# A minibinder against a DUF2845 domain-containing protein

The starting design was an 80-residue helical minibinder that lay with its first and third helices against the target, a DUF2845 domain-containing protein from Gammaproteobacteria. The structures and binding effects described here may be plausible, but all were computed and none was measured.

Target sequence: MMKTTLLAALLLLASLAQASSTLRCGSELISLGDSAWEVLRKCGEPVNQSQLGLKLQRDEYGLRYDVGVEEWIYGPRNGMYHILRFEGGRLRDIRSERNL

Starting design: PDEEFDRFYDELTALTAWYRRLKKNGSTPEKKAELEKSLGGMMARLAEFGATQPLNADQQRGVDFLKENSEKLDAAIAEL

This is the structural model for those sequences.
């Protein structure tokens, strides 16, 4: 009884979030590393844009610098939201979630 | 033209990061004015770019999106 209840609770806590290296927008495909302009052109305007702050990055010589982090949300489409994170204007993460 | 939009996006991204550094580390009237001047220069170049080229619908949406985000940043800088 108690073991089956704990298993069911663990399954209910499981996130439905999925990470991807690509996302299809109609007939177009976006990929990690794409510019924000390319994403805007292919996928259109997001339903939400958020500025998340700064992230420390290093250049090819090891010098530190800050880049802006922003998040674009697309959807819902087929019950899914697509959350895109940009760092320094480049797409670094694509997640798909049923609930925000 | 895609290269020019990439440059505008990169510049806006850099200006946004600059704004966030000033907000985090503290602003002065001089630093605020410097950031305002740099954003104003970019906005003027964006307006000229949009006015001097035949743009298709996607490109016009890109100009409008850049303009809207630049105006939001300009308003945020004013609050420093």
């Amino acid at each position: 009884m108690m073991k089956t209840t704990l298993l069911a609770a663990l399954l209910l806590l499981a996130s439905l979030a999925q990470a991807s290296s690509t996302l299809r927008c109609g007939s177009e495909l976006i990929s990690l590393g794409d510019s924000a302009w390319e994403v805007l052109r292919k996928c259109g305007e997001p339903v939400n844009q958020s500025q998340l702050g700064l992230k420390l990055q290093r250049d090819e010589y090891g010098l530190r610098y800050d880049v802006g982090v922003e998040e674009w949300i697309y959807g819902p489409r087929n019950g899914m939201y697509h959350i895109l994170r940009f760092e320094g204007g480049r797409l670094r993460d694509i997640r798909s979630e049923r609930n925000l | 033209p895609d290269e020019e939009f990439d440059r505008f996006y990169d510049e806006l991204t850099a200006l946004t990061a600059w704004y966030r550094r000033l907000k985090k580390n503290g602003s002065t009237p001089e630093k605020k004015a410097e950031l305002e001047k740099s954003l104003g220069g970019m906005m003027a170049r964006l307006a000229e770019f949009g006015a001097t080229q035949p743009l298709n619908a996607d490109q016009q949406r890109g100009v409008d999106f850049l303009k809207e985000n630049s105006e939001k940043l300009d308003a945020a800088i004013a609050e420093l």

Helix 1 made most of the contacts. Near its beginning, binder Asp2 and Phe5 met Trp37 on a target helix, Asp6 hydrogen bonded to target Ser35, and Tyr9 rested on target Ala36. Further along, binder Asp10 formed a salt bridge with target Arg90, Thr13 lay against a target loop at Gly88, and Arg20 reached a target strand. From helix 3, binder Phe65 sat among target Leu40, Glu45, Gln49 and Trp72, while Asn69 hydrogen bonded to the same Gln49.

Each candidate was made from the best design so far, called the reference, and was compared with it.

## The edges and centre of the interface

The first candidate carried R21Y, at a helix 1 position where arginine only grazed target Leu54 and Asp66. It ranked lower than the starting design. The model could not place it on the target with confidence, so there were no reliable new contacts to explain the result. A rigid aromatic ring may have suited this edge less well than a flexible, positive side chain near an aspartate.

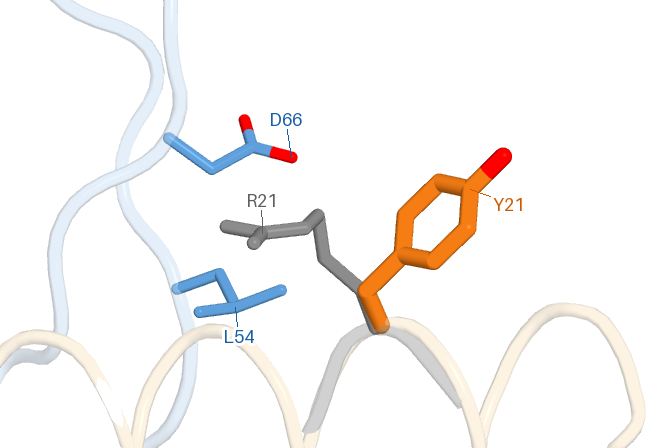
R21Y laid onto the reference pose, with the old side chain in gray, the new one in orange, and target Leu54 and Asp66 in blue. These views use one predicted model apiece and draw its polar contacts as dashes; the text counts only contacts that most of the models share.

G62R/F65Y changed helix 3. Binder Gly62 had made marginal contact with target Trp37 and Leu40, and Phe65 had nestled against target Leu40, Glu45, Gln49 and Trp72. The pair was predicted to weaken binding, and no dependable pose emerged. Both mutations added bulk and polarity near target Leu40, where room was probably limited, but their effects could not be separated here.

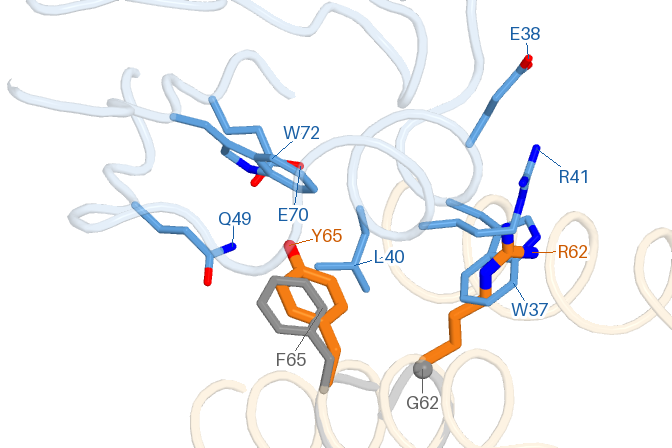
G62R/F65Y overlaid on the reference pose, with target Trp37, Leu40, Gln49 and Trp72 among the residues drawn.

In R21H/D58A, both mutations fell at the periphery. Binder Arg21 had brushed target Leu54 and Asp66, and Asp58 had lightly touched target Trp37 and Arg41. By the model, this candidate was less likely to bind. Its placement was uncertain. Each mutation removed a charge near an opposite charge on the target, so a loss of loose electrostatic attraction was one possible cause.

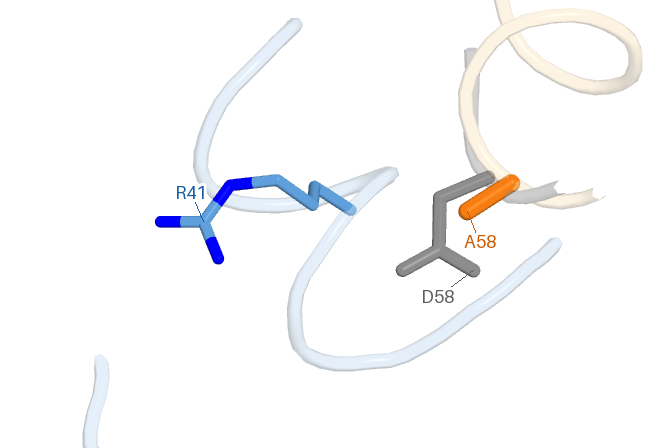
D58A laid onto the reference pose beside target Arg41.

## Along helix 1 to the target strand

D2W/R20Q altered both ends of the helix 1 contact. Binder Asp2 had hydrogen bonded to target Trp37, and Arg20 had lain across target Gln51, Gly53 and Leu54. Predicted affinity decreased, and the model settled on no clear binding mode. Tryptophan cannot accept a hydrogen bond as aspartate does, and glutamine has less reach than arginine, so either mutation could have been responsible.

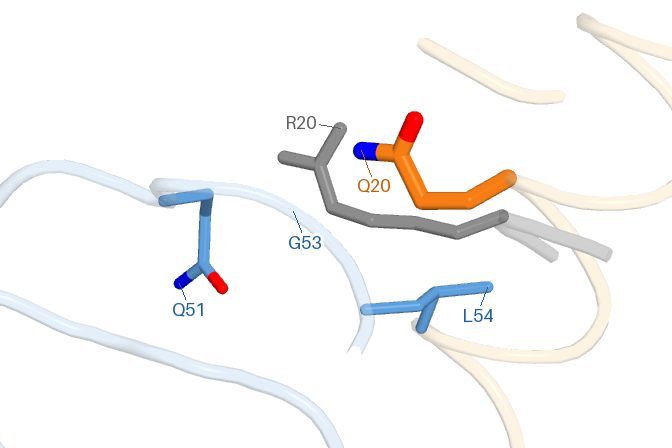
R20Q with target Gln51, Gly53 and Leu54.

The next candidate, R20K/N69H, exchanged the same arginine for lysine and replaced binder Asn69, the hydrogen-bond partner of target Gln49. It was predicted to bind more weakly. With no trustworthy pose, the cause stayed open. Keeping a positive charge at position 20 did not protect this pair, and histidine at 69 may have been unable to reproduce the geometry of the asparagine amide.

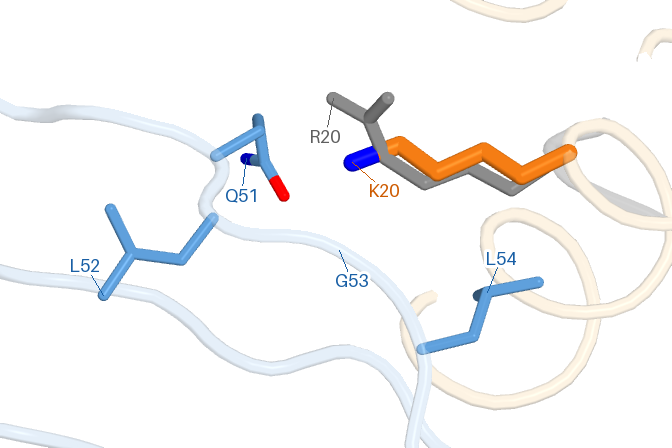
R20K beside target Gln51, Leu52, Gly53 and Leu54.

Y9F/F65L trimmed an aromatic residue on each contacting helix: binder Tyr9, which rested on target Ala36, and Phe65, which covered the patch around target Leu40 and Trp72. This candidate ranked lower, leaving the starting design as the reference. No reliable complex was obtained. Although both swaps looked conservative, one removed a hydroxyl able to hydrogen bond and the other a broad, flat packing surface, and either loss might have mattered.

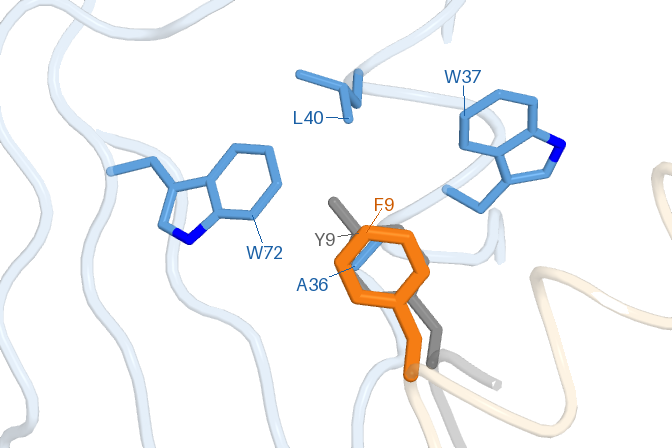
Y9F with target Ala36, Trp37, Leu40 and Trp72.

R20H changed only the binder arginine that stretched over target Gln51, Gly53 and Leu54. Predicted affinity increased greatly, and this candidate became the reference. His20 packed against target Gly53 and Leu54 but no longer against Gln51, while on helix 3, Phe65 gained a contact with target Pro46.

Glycine leaves a strand's backbone exposed, and a compact, flat ring may have covered that spot better than a long, mobile side chain. The distant change at Phe65 also suggested a small adjustment in how the whole binder sat. The glutamine and lysine tried earlier lacked a ring, which fitted this reading, although each had come with a second mutation.

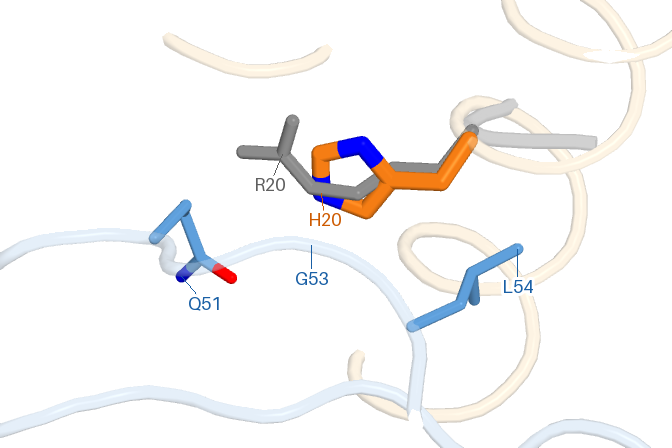
R20H against target Gln51, Gly53 and Leu54.

## Around target Trp37 and Leu40

With His20 carried forward, F5V/Q59F changed two neighbours of target Trp37. Binder Phe5 had packed against that tryptophan, whereas Gln59 on helix 3 had scarcely reached it. The candidate was far less likely to bind, by the model, and could not be positioned reliably. Valine may have been too short to maintain the packing, or the new phenylalanine may have crowded the site.

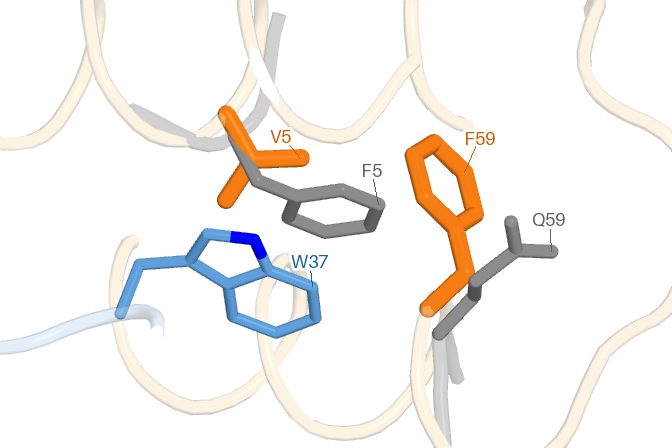
F5V/Q59F around target Trp37.

F65R put arginine in place of the binder ring that now contacted target Leu40, Glu45, Pro46, Gln49 and Trp72. The mutation was predicted to weaken binding severely. No convincing pose remained. Although target Glu45 offered an opposite charge, the leucine, proline and tryptophan made this a largely nonpolar patch, where burying a charged group was probably costly.

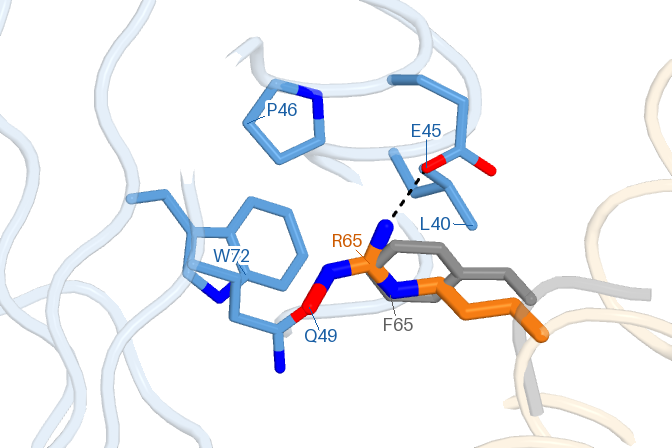
F65R among target Leu40, Glu45, Pro46, Gln49 and Trp72.

D6P/Q59I replaced binder Asp6, which hydrogen bonded to target Ser35, and Gln59, which lay at the fringe of target Trp37. It ranked far lower than the reference, and its binding mode was unresolved. Proline cannot make that side-chain hydrogen bond and tends to disrupt a helix because it lacks a backbone NH. That made it a plausible cause, though a contribution from Ile59 was not excluded.

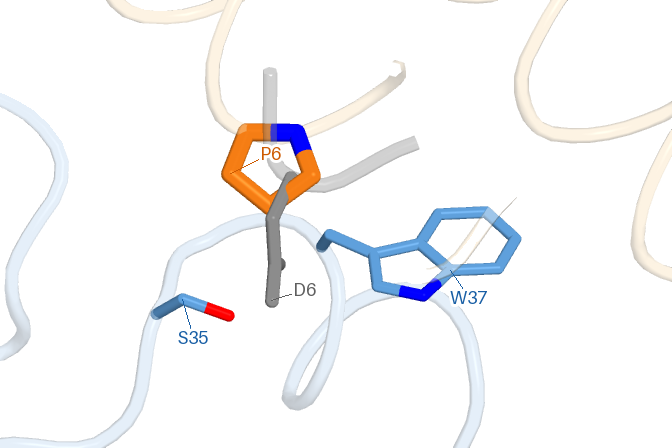
D6P beside target Ser35 and Trp37.

F5I returned to the binder phenylalanine on target Trp37, this time as a single mutation. The candidate was predicted to bind more tightly and became the reference, now carrying F5I/R20H. Ile5 still packed against the tryptophan, although the hydrogen bond from binder Asp2 to that residue was lost. The contacts alone did not explain the gain. A branched aliphatic side chain may simply have fitted the indole more closely than the larger phenyl ring, while offering more reach than valine.

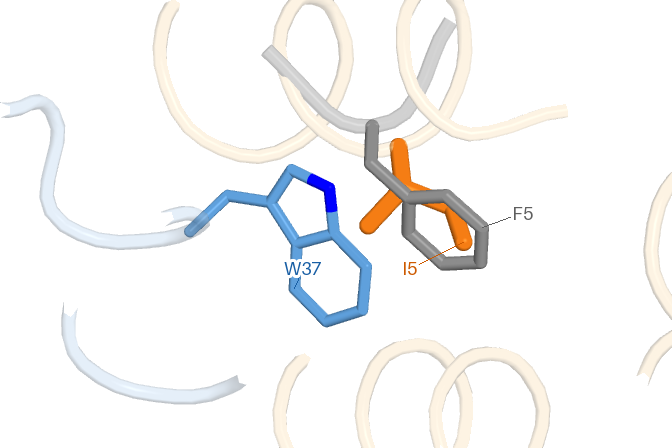
F5I against target Trp37.

## Along the target helix

D6A removed the carboxylate of binder Asp6, which in this reference both hydrogen bonded to target Ser35 and leaned on target Trp37. Predicted affinity decreased. Ala6 made no such hydrogen bond and only skimmed the tryptophan, and binder Asp2 lost its own packing against that ring. Since alanine generally favours helices, the cost more likely came from the missing contacts than from damage to the fold.

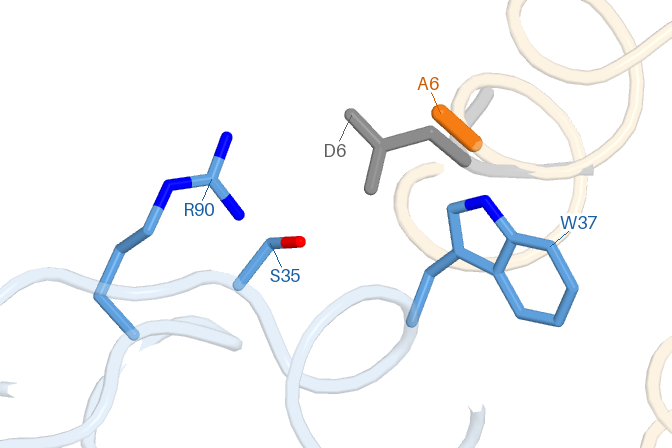
D6A with target Ser35, Trp37 and Arg90.

On helix 3, D58G took away a side chain that by now lay against target Arg41. This candidate was predicted to bind much more weakly. Gly58 made only a glancing contact with target Trp37, and the packing with Arg41 was gone. Losing an acidic neighbour for that arginine probably hurt, and the flexibility of glycine may also have loosened the binder helix.

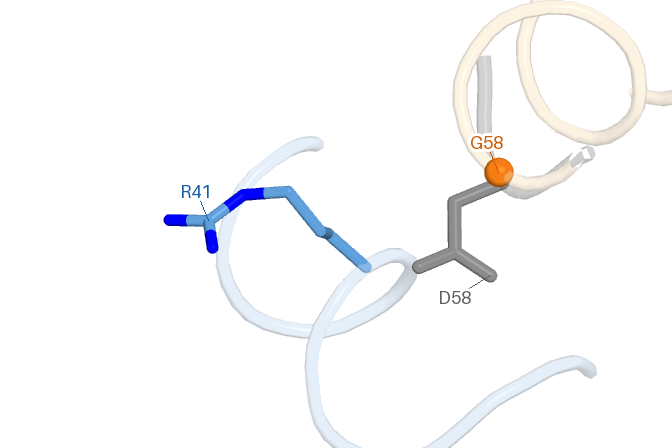
D58G beside target Arg41.

G62R was then tried alone, at the binder glycine that sat just within reach of target Trp37 and Leu40. It ranked far lower, and the model found no secure placement for it. The arginine was therefore unfavourable even without F65Y, at least in this reference. The sparse contacts of Gly62 probably understated its role, since having no side chain may have been what let helix 3 approach the target helix closely.

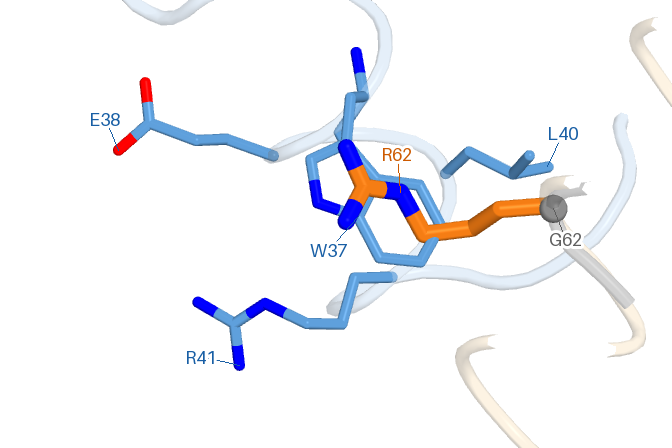
G62R superimposed on the reference pose, with target Trp37, Glu38, Leu40 and Arg41.

Y9R replaced binder Tyr9, which in the reference packed against target Ala36 and Trp72 and hydrogen bonded to target Glu70. Predicted affinity decreased sharply. The complex was too uncertain for new contacts to be read. Arginine could in principle have paired with the glutamate, but it was probably a poor substitute for a residue that offered both a ring to the nonpolar surface and a hydroxyl to the acid.

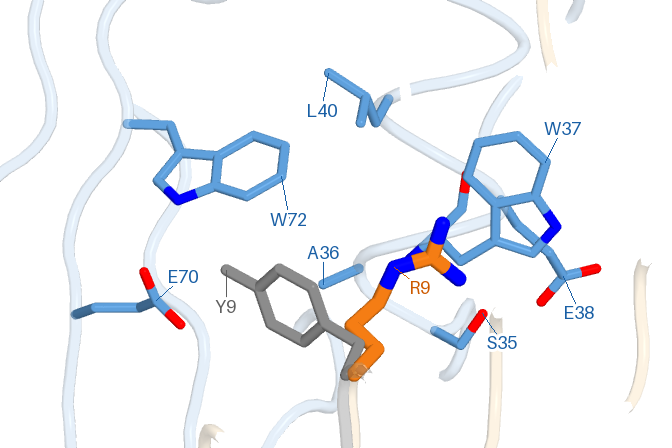
Y9R laid onto the reference pose, with target Ala36, Trp37, Glu70 and Trp72 among the residues drawn.

## The rim of the interface

D6E/R21H lengthened the binder acid that contacted target Ser35 and Trp37, and replaced Arg21, which now rested on target Leu54. Predicted affinity was essentially unchanged, and the reference was kept. Glu6 preserved the hydrogen bond to target Ser35, packed against Ser35 and Trp37, and reached target Arg90 to form a salt bridge. Binder His21 was only in faint contact with target Leu54 and Asp66. A gain at one position may have offset a loss at the other, or both effects may have been small.

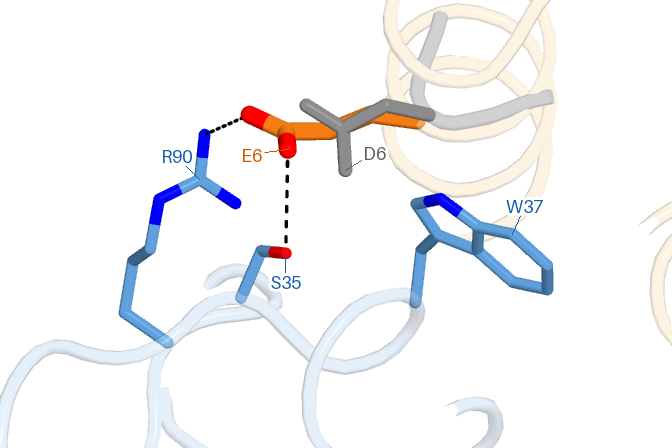
D6E with target Ser35, Trp37 and Arg90.

T13Q/R21Y changed binder Thr13, which lay on target Gly88, together with the arginine on target Leu54. By the model, this candidate was less likely to bind. Gln13 kept the contact with the glycine, but Tyr21 hardly engaged target Leu54 and Asp66. Elsewhere, binder Tyr9 traded its packing on target Trp72 for Trp37, and Asn69 lost its hydrogen bond to target Gln49. These remote changes suggested that the binder had shifted, though neither mutation could be singled out.

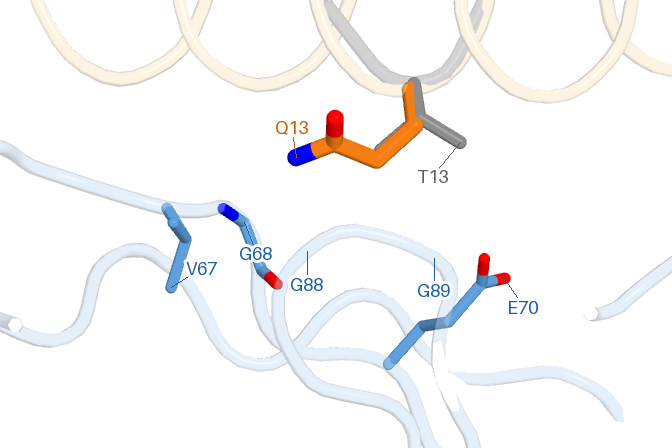
T13Q near target Val67, Gly68, Glu70, Gly88 and Gly89.

D6E/E68R again extended the binder aspartate beside target Ser35 and Trp37, and reversed the charge of Glu68 on helix 3, which had sat close to the similarly charged target Glu45. The pair was predicted to strengthen binding, and both mutations were kept. Arg68 formed a salt bridge with target Glu45. Glu6 again hydrogen bonded to target Ser35, packed against Ser35 and Trp37, and bridged to Arg90, though it also came near the negative charge of target Glu38.

Turning a repulsion into an attraction at position 68 was a likely source of the gain. However, neither mutation was tried alone, so the credit belonged to the pair.

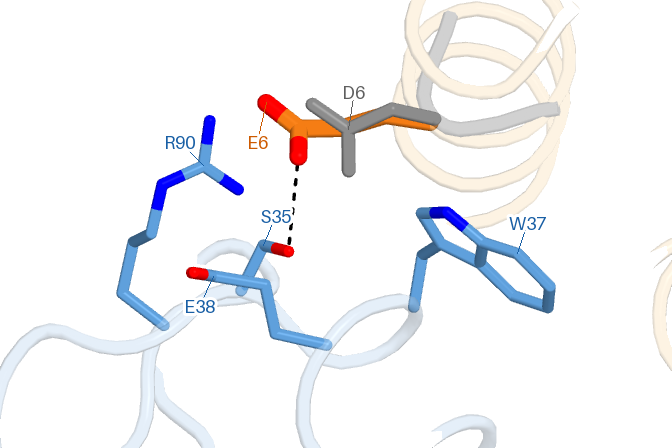
D6E among target Ser35, Trp37, Glu38 and Arg90.

## The whole interface

The best design of the series carried F5I/D6E/R20H/E68R. It ranked far higher than the starting design, and its interface was predicted with confidence.

Final design: PDEEIERFYDELTALTAWYHRLKKNGSTPEKKAELEKSLGGMMARLAEFGATQPLNADQQRGVDFLKRNSEKLDAAIAEL

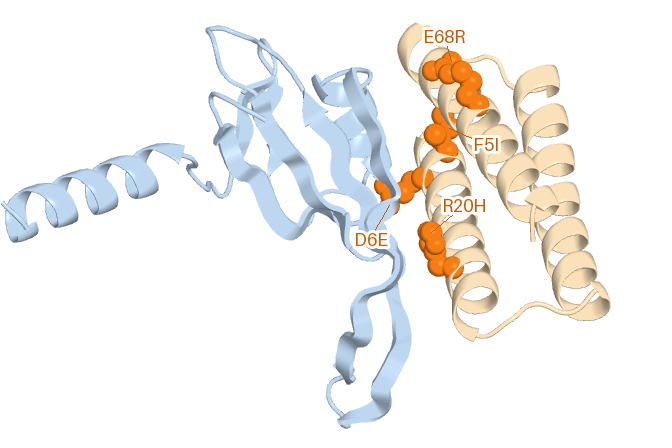
The final complex, with the target in pale blue, the binder in pale orange and the side chains that differ from the start as orange spheres.

The predictions favoured a binder with closely fitted, uncharged side chains at the main packing sites. These were isoleucine at position 5 against target Trp37, tyrosine at 9 between target Ala36, Trp72 and Glu70, and phenylalanine at 65 on the patch around target Leu40, Pro46 and Trp72. At position 20, the compact ring of histidine was much preferred to arginine over target Gly53 and Leu54, while glycine at 62 appeared to leave room for the target helix.

Around those sites, the predictions favoured complementary polar groups: an acid at binder position 6 for target Ser35 and Arg90, aspartate at 58 beside target Arg41, and arginine at 68 opposite target Glu45, the last tested only alongside Glu6. Binder Asp10, Thr13, Arg21 and Asn69 also made contacts in the final model, with target Arg90, Gly88, Leu54 and Gln49 respectively. Of these, only Arg21 was varied alone, and it was preferred to tyrosine.

The clearest things to avoid, by the model, were arginine at binder positions 9, 62 or 65, glycine at 58, and removal of the acid at 6. An opposite charge nearby was not enough to justify replacing an aromatic packing residue, and charge pairing was best placed at the rim.